A nanobody against an MmcQ/YjbR family DNA-binding protein

The starting design was a 117-residue nanobody that sat with its CDR2 and CDR3 loops against an MmcQ/YjbR family DNA-binding protein from Geodermatophilaceae. All structures and binding outcomes here were predicted by computer, not measured.

Target sequence: MDVDAAAAAALALPGVTEADHHGRRSFRVGGGKVLATVPADGVLNVLVGEDLAHAVSAQPGVELLWWGQKLSGVRVELALVDAALLDELLQDAWARRAPAALRRPEP

Starting design: QLQLVESGGGLVQAGGSMRLSCAASGFSSNDPFGWHRQAPGKQRELVAKISNYLIKYDDSVKGRFTISRDNTKNTVYLQMNSLKVEDTAVYYCAALVFRGGGGYYYWGQGTQVTVSS

Here is the predicted structure of the unmutated complex.
């Protein structure tokens, strides 16, 4: 898939908006928490938890994303991943960063 | 329309085994599922979860419990081996669904597991 398709998937999540940060596209939830960024054409950084990052790191087009010595998520080559994998990555990042008001309790 | 129904709980001696089932009506095969448990006087805690790309266990059950999913039967399982008295709890099946502008947790009514020494 391409970056515009990935952006559409991110923006479909509750409370997600796009913002520019230093000339890069970023996707944020609930007034500022970043869940994904576009560091280069065809590439998406997704700030998933360590468990999911390790679980998907062997998938084609997926690399661990380090911020210093801290595992911060995955780097994804969008041409090599499908929508199902991307959806799980974005949903995990969303669930970790969304404020409680967007994570409604059971009906 | 969305419903989770647990079964398979009961009384078992320590060291024994038990398999819980969760019938998941109306859910997608892509929805993440989990088992949680709540012992008397304690808060509900995650035991295991399963999604398309992740299986995760609480440290207290690693190596003893196995979560699995049969998408053809829309059923999630928890195989519990080497049971301990501290595993005694009500076990709840749960799912996370993204619909209608929110993320929703759905819960079953629970099944009692009692481990006697």
């Amino acid at each position: 898939m391409d970056v515009d398709a990935a952006a559409a998937a991110a923006l479909a999540l509750p409370g997600v908006t796009e913002a520019d940060h230093h000339g890069r596209r970023s996707f944020r939830v609930g007034g500022g928490k970043v869940l994904a960024t576009v560091p280069a054409d065809g590439v998406l950084n997704v700030l998933v938890g360590e468990d999911l990052a390790h679980a998907v790191s062997a998938q084609p087009g997926v690399e661990l994303l380090w911020w210093g010595q801290k595992l911060s998520g995955v780097r994804v080559e969008l041409a090599l991943v499908d929508a199902a994998l991307l959806d799980e990555l974005l949903q995990d990042a969303w669930a970790r960063r969304a404020p409680a008001a967007l994570r409604r309790p059971e009906p | 329309q969305l419903q989770l129904v647990e079964s398979g709980g009961g009384l078992v001696q320590a060291g024994g085994s038990m398999r819980l089932s969760c019938a998941a009506s109306g859910f997608s095969s892509n929805d993440p599922f989990g088992w949680h448990r709540q012992a008397p006087g304690k808060q509900r805690e995650l035991v295991a979860k399963i999604s398309n790309y992740l299986i995760k266990y609480d440290d207290s059950v690693k190596g003893r419990f196995t979560i699995s999913r049969d998408n053809t039967k829309n059923t999630v399982y928890l195989q519990m081996n080497s049971l301990k008295v501290e595993d005694t709890a009500v076990y709840y099946c749960a799912a996370l669904v993204f619909r209608g502008g929110g993320g929703y947790y759905y819960w079953g009514q629970g099944t009692q597991v009692t481990v006697s020494s």

Numbering runs sequentially along each chain, not by an antibody scheme. CDR2 lay against the target's helices, where binder Ser51, Asn52 and Tyr53 hydrogen-bonded to target Glu88, binder Leu54 rested on target Asp51 and Leu52, and binder Lys56 formed a salt bridge with that aspartate. In CDR3, Phe98 lay against target Leu13, Gln91 and Trp94. Binder Tyr104 and framework Trp107 met the target's C-terminal stretch at Arg104 and Glu106, respectively.

Modeling suggested that, upon Y106W in CDR3, the binder retained about the same affinity for the target. The tyrosine had only grazed target Glu106, and the tryptophan found no lasting contact, so the larger ring apparently had little to lose or add in this pose. The starting design remained the baseline.

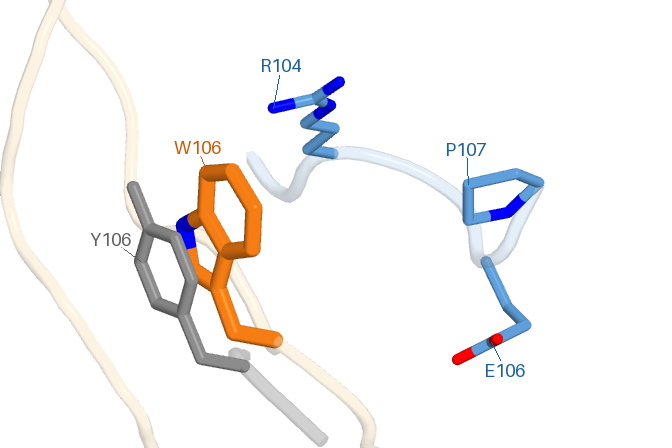
Y106W near target Arg104, Glu106 and Pro107, with the old side chain in gray, the new one in orange and target residues in blue. Here and below, any dashes link polar atoms that lie close in one sampled model; the description keeps to bonds found in a majority of the models.

The G103A mutation in CDR3 was predicted to leave the binder far better able to bind the target. Glycine had made only glancing contacts, whereas alanine settled against target Pro14 and Trp94 and formed a backbone-to-backbone hydrogen bond with target Arg104. Nearby, binder Tyr104 reached target Pro107, and the backbone of binder Tyr105 paired with target Arg104 and Glu106. The methyl group probably filled a small hydrophobic space and steadied the loop along the target's C-terminal strand. This candidate became the baseline.

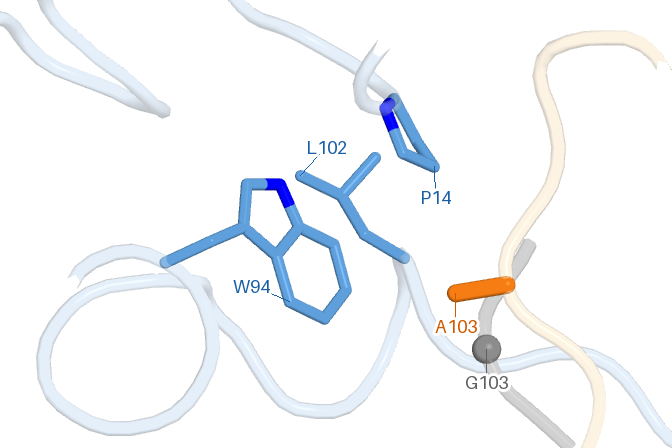
G103A with target Pro14, Trp94 and Leu102.

Under G101D, also in CDR3, predicted binding to the target was better. The glycine had brushed target Ala12 and Pro14, while the aspartate made a hydrogen bond involving backbone with target Arg104. Binder Ala103 gained a backbone pairing with target Leu102, although binder Tyr105 came away from target Arg103. A less flexible, acidic residue may have suited this arginine-bearing stretch. The mutation was carried forward.

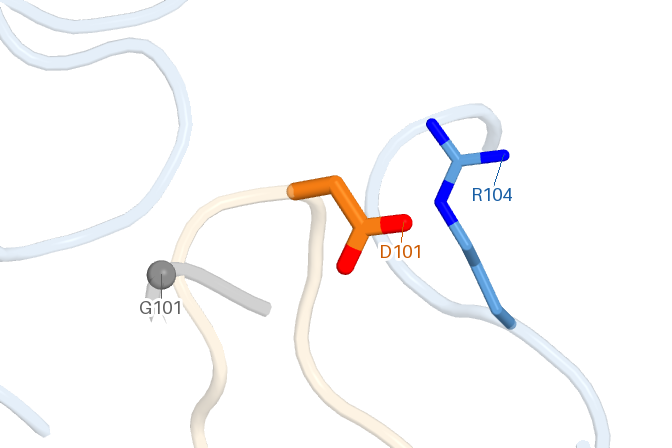
G101D with target Arg104, the old binder laid onto the new pose.

Given A103I, the candidate was expected to fall far short of the baseline in binding the target. Isoleucine kept the contact with target Trp94 and the backbone bonds to target Leu102 and Arg104, and even added contact with target Arg103. The contacts alone did not explain the loss, though a bulky, branched side chain may have strained a space suited to a methyl group. Binder Ala103 stayed.

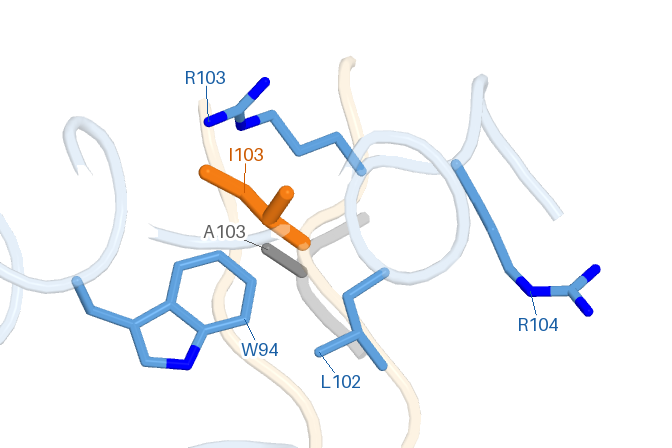
A103I with target Trp94, Leu102, Arg103 and Arg104.

The model suggested that L54R/Y104F left affinity for the target lower than before. In CDR2, arginine kept leucine's contact with target Leu52 and formed salt bridges with target Asp51 and Asp92. In CDR3, phenylalanine lay against target Arg104, Glu106 and Pro107 just as tyrosine had. The cost of burying a charge or the loss of the hydroxyl could have outweighed the new salt bridges, but neither mutation was tested alone. Both were dropped.

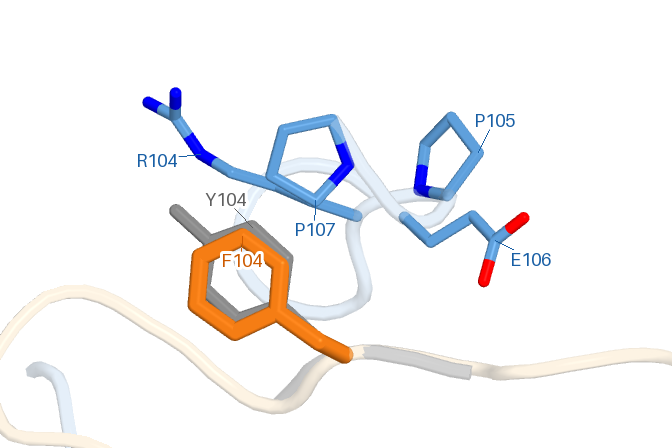
Y104F with target Arg104, Pro105, Glu106 and Pro107.

The binder with G102E in CDR3 was predicted to underperform the baseline. Where glycine had only skimmed the target, glutamate formed a salt bridge with target Arg104, and binder Phe98 gained contact with target Pro14. However, the backbone hydrogen bonds from binder Asp101 to target Arg104 and from binder Ala103 to target Leu102 disappeared. The charge pair seemingly came at the expense of the loop's fit, and the glycine was kept.

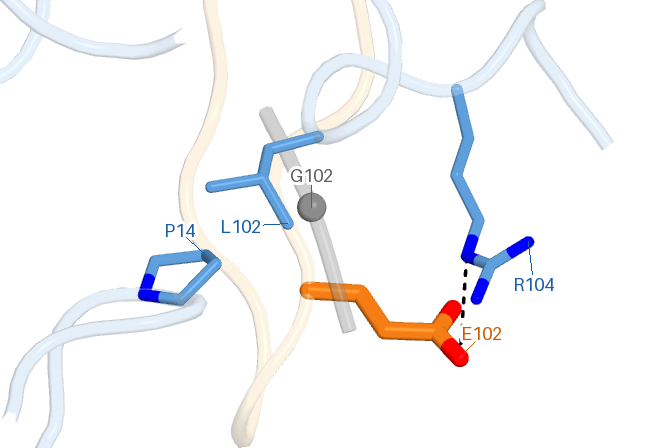
G102E with target Pro14, Leu102 and Arg104.

Modeling suggested that, upon the reversion A103G, the binder lost affinity for the target. The backbone bonds to target Leu102 and Arg104 survived and binder Phe98 picked up target Pro14, but position 103 no longer leaned on target Trp94. With glycine apparently too small and isoleucine too large, alanine looked the best fit of the three and stayed in the baseline.

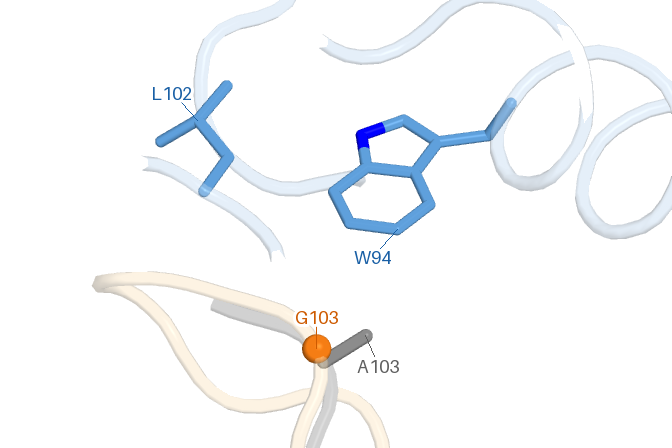
A103G with target Trp94 and Leu102.

The F98L mutation in CDR3 was expected to leave the binder less able to bind the target. Leucine still met target Gln91 and Trp94 but lost the ring's contact with target Leu13. Hydrophobic character alone seemed insufficient here, perhaps because spanning the patch took a broad aromatic face. Binder Phe98 was retained.

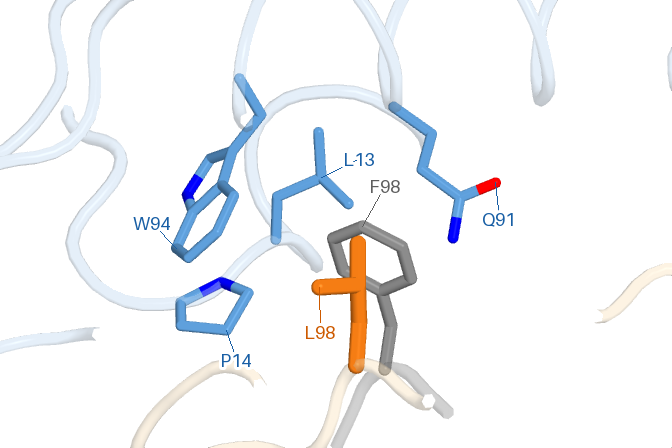
F98L with target Leu13, Pro14, Gln91 and Trp94.

Under S51R/R99G, computed binding to the target was better. In CDR2, serine's hydrogen bond to target Glu88 gave way to an arginine that lay along that glutamate and hydrogen-bonded to target Gln91. Binder Leu54 gained a backbone hydrogen bond to target Glu88, while binder Lys56 lost its packing against target Asp51. CDR3 position 99 hardly met the target before or after. A long, positive side chain plausibly suited the acidic helix, though the glycine may also have helped by reshaping CDR3. Both mutations entered the baseline.

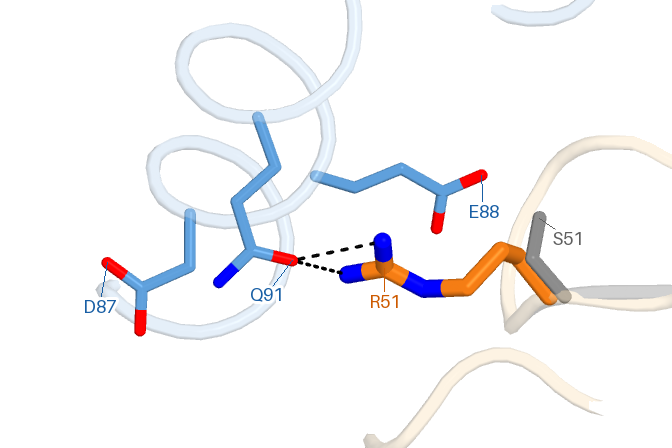
S51R with target Asp87, Glu88 and Gln91.

Given G100S in CDR3, the candidate was expected to roughly equal the baseline in binding the target. Glycine had lightly touched target Ala12 and Pro14, and serine only grazed the proline. This position seemed to lie at the rim of the interface, where a small polar side chain made little difference. The baseline was unchanged.

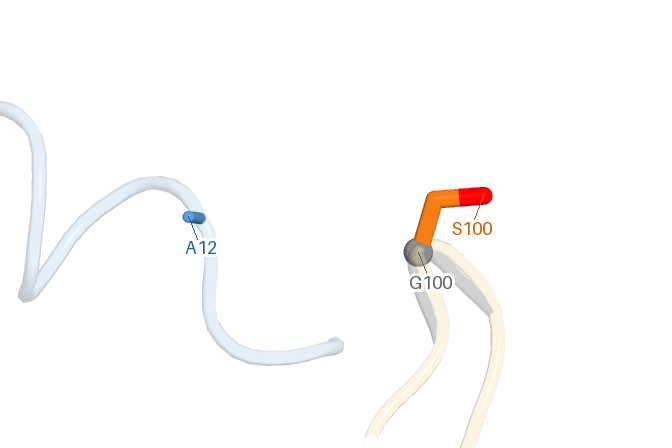
G100S with target Ala12.

The model suggested that R51S/L54I in CDR2 left affinity for the target far lower than before. Serine recovered its hydrogen bond to target Glu88 but gave up arginine's bond to target Gln91. Isoleucine kept leucine's contacts with target Asp51 and Leu52 and added Ala55, yet lost the backbone bond to target Glu88. Farther off, binder Trp107 lost its backbone bond to target Glu106. The extra packing apparently could not offset these losses, though each mutation's share was unclear. Neither was kept.

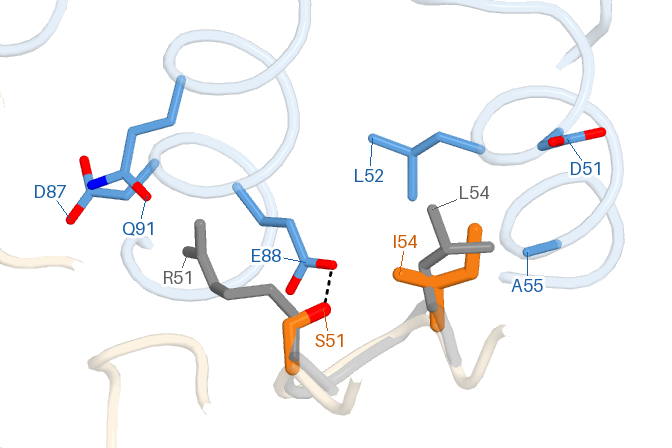
R51S/L54I with target Asp51, Leu52, Ala55, Asp87, Glu88 and Gln91.

The binder with F98S/Y105K in CDR3 was predicted to underperform the baseline by a wide margin. Serine abandoned the patch formed by target Leu13, Gln91 and Trp94. Lysine touched target Pro107 and hydrogen-bonded to the backbone of target Glu106, but tyrosine's backbone pairing with target Arg104 and Glu106 was gone. Losing the phenyl ring was a likely contributor, given F98L, although the lost pairing could have mattered as much. The baseline stood.

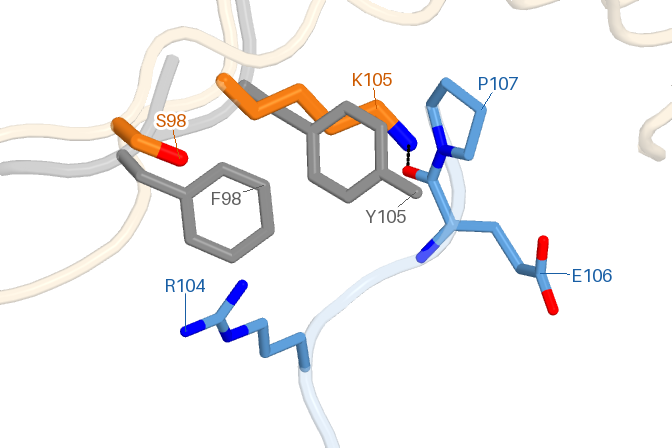
F98S/Y105K with target Arg104, Glu106 and Pro107, the old binder laid onto the new pose.

Modeling suggested that, upon Y104R in CDR3, the binder lost a great deal of affinity for the target. Tyrosine had rested on target Arg104 and Pro107, whereas the new arginine scarcely touched target Arg104, possibly through repulsion between like charges. The disruption spread: binder Asp101 lost its backbone bond to target Arg104, and target Glu106 lost both its backbone pairing with binder Tyr105 and its contact with binder Tyr106. The mutation was set aside.

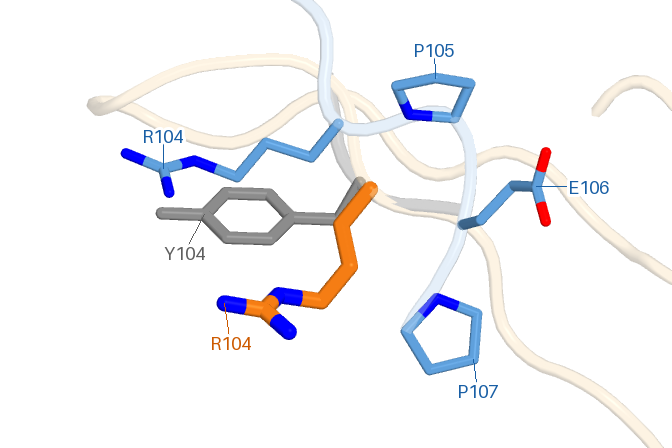
Y104R with target Arg104, Pro105, Glu106 and Pro107.

The R51K/Y53Q mutations in CDR2 were expected to leave the binder far less able to bind the target. In the baseline, binder Arg51 had engaged target Glu88 and Gln91, and binder Tyr53 had spread across target Val56, Gln59, Leu85 and Glu88. The candidate could not be placed reliably on the target, so its contacts were unknown. Glutamine would probably cover that partly hydrophobic surface poorly, but its effect could not be separated from the lysine's. Neither mutation was adopted.

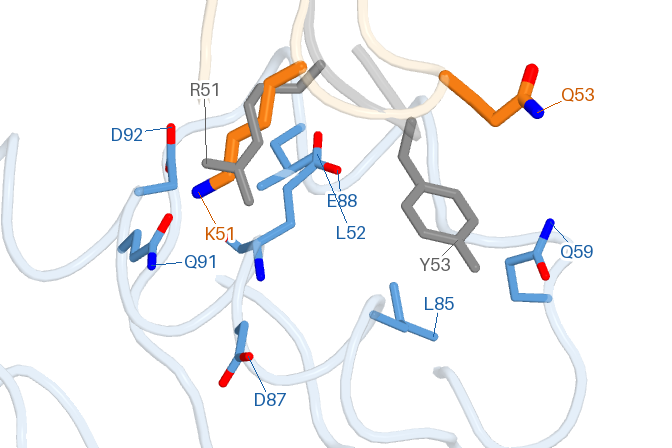
R51K/Y53Q laid onto the earlier design's pose, with target Leu52, Gln59, Leu85, Asp87, Glu88, Gln91 and Asp92.

Under Y105E in CDR3, predicted binding to the target was better. Glutamate kept tyrosine's backbone pairing with target Arg104 and Glu106, and in CDR2, Lys56 regained its packing against target Asp51. The local contacts did not explain the gain, although a negative charge near target Arg103 and Arg104 may have helped without forming a salt bridge. This candidate became the baseline.

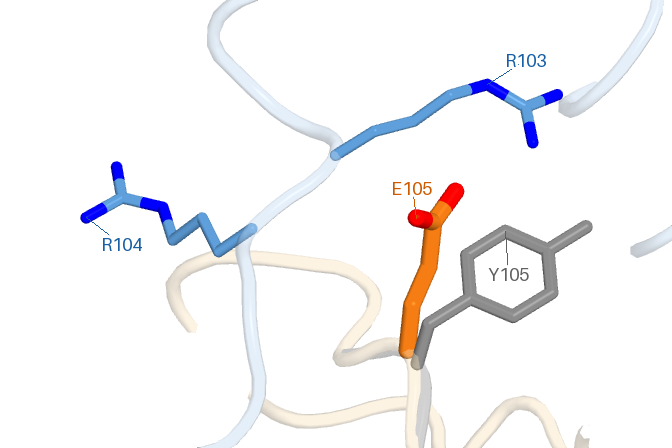
Y105E with target Arg103 and Arg104.

Given Y104E, the candidate was expected to fall far short of the baseline in binding the target. Glutamate still lay against target Arg104, but both it and binder Tyr106 lost touch with target Pro107. Since side chains of either charge fared badly here, the position probably depended on the flat surface of an aromatic ring. Binder Tyr104 stayed.

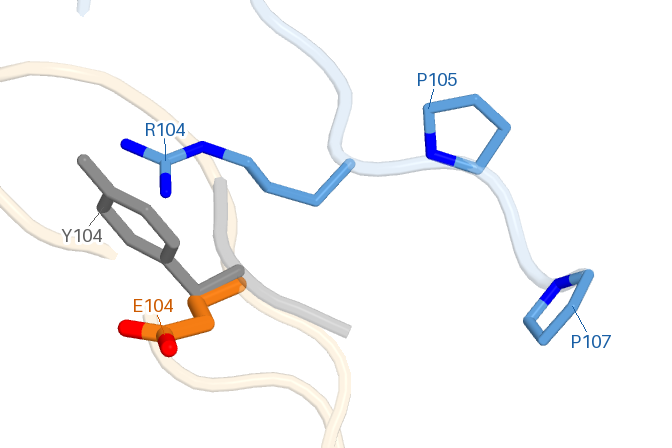
Y104E with target Arg104, Pro105 and Pro107.

The model suggested that Y106H left affinity for the target lower than before. In this baseline the tyrosine lay against target Glu106 and Pro107. Histidine kept the glutamate contact and added a hydrogen bond to it, but no longer reached the proline, which may have mattered more. The neutral result for tryptophan had come when this position was hardly engaged. The tyrosine was kept.

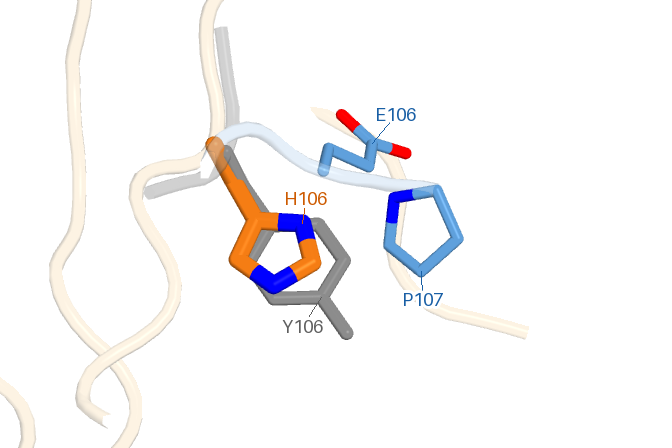
Y106H with target Glu106 and Pro107.

The best design overall was the Y105E candidate, which carried S51R/R99G/G101D/G103A/Y105E. It was predicted to bind far better than the starting design, and its interface was modeled with confidence.

Final design: QLQLVESGGGLVQAGGSMRLSCAASGFSSNDPFGWHRQAPGKQRELVAKIRNYLIKYDDSVKGRFTISRDNTKNTVYLQMNSLKVEDTAVYYCAALVFGGDGAYEYWGQGTQVTVSS

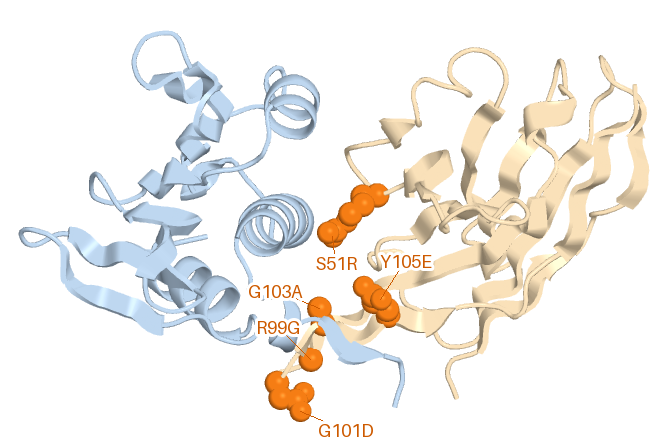
The whole final complex, with the target in pale blue, the binder in pale orange and the side chains that differ from the start as orange spheres.

On the target's acidic helical face, the predictions favored a CDR2 that combined positive charge with hydrophobic cover. Binder Arg51 lay by target Glu88 and Gln91, binder Lys56 paired with target Asp51, and binder Tyr53 and Leu54 covered target Leu52, Val56 and Leu85 while their backbone held target Glu88. The evidence for binder positions 51, 53 and 54 came only from paired mutations, and position 56 was never varied.

In CDR3, the predictions favored phenylalanine at 98 and a side chain the size of alanine at 103, both against target Trp94, along with tyrosines at 104 and 106 against target Pro107. They also favored acidic residues at binder positions 101 and 105, and a backbone paired with target Leu102, Arg104 and Glu106. Binder position 100 accepted glycine or serine. The changes to avoid were bulk at 103, either charge at 104, smaller side chains at 98 or 106, and new polar contacts that cost the binder its backbone pairing or ring packing.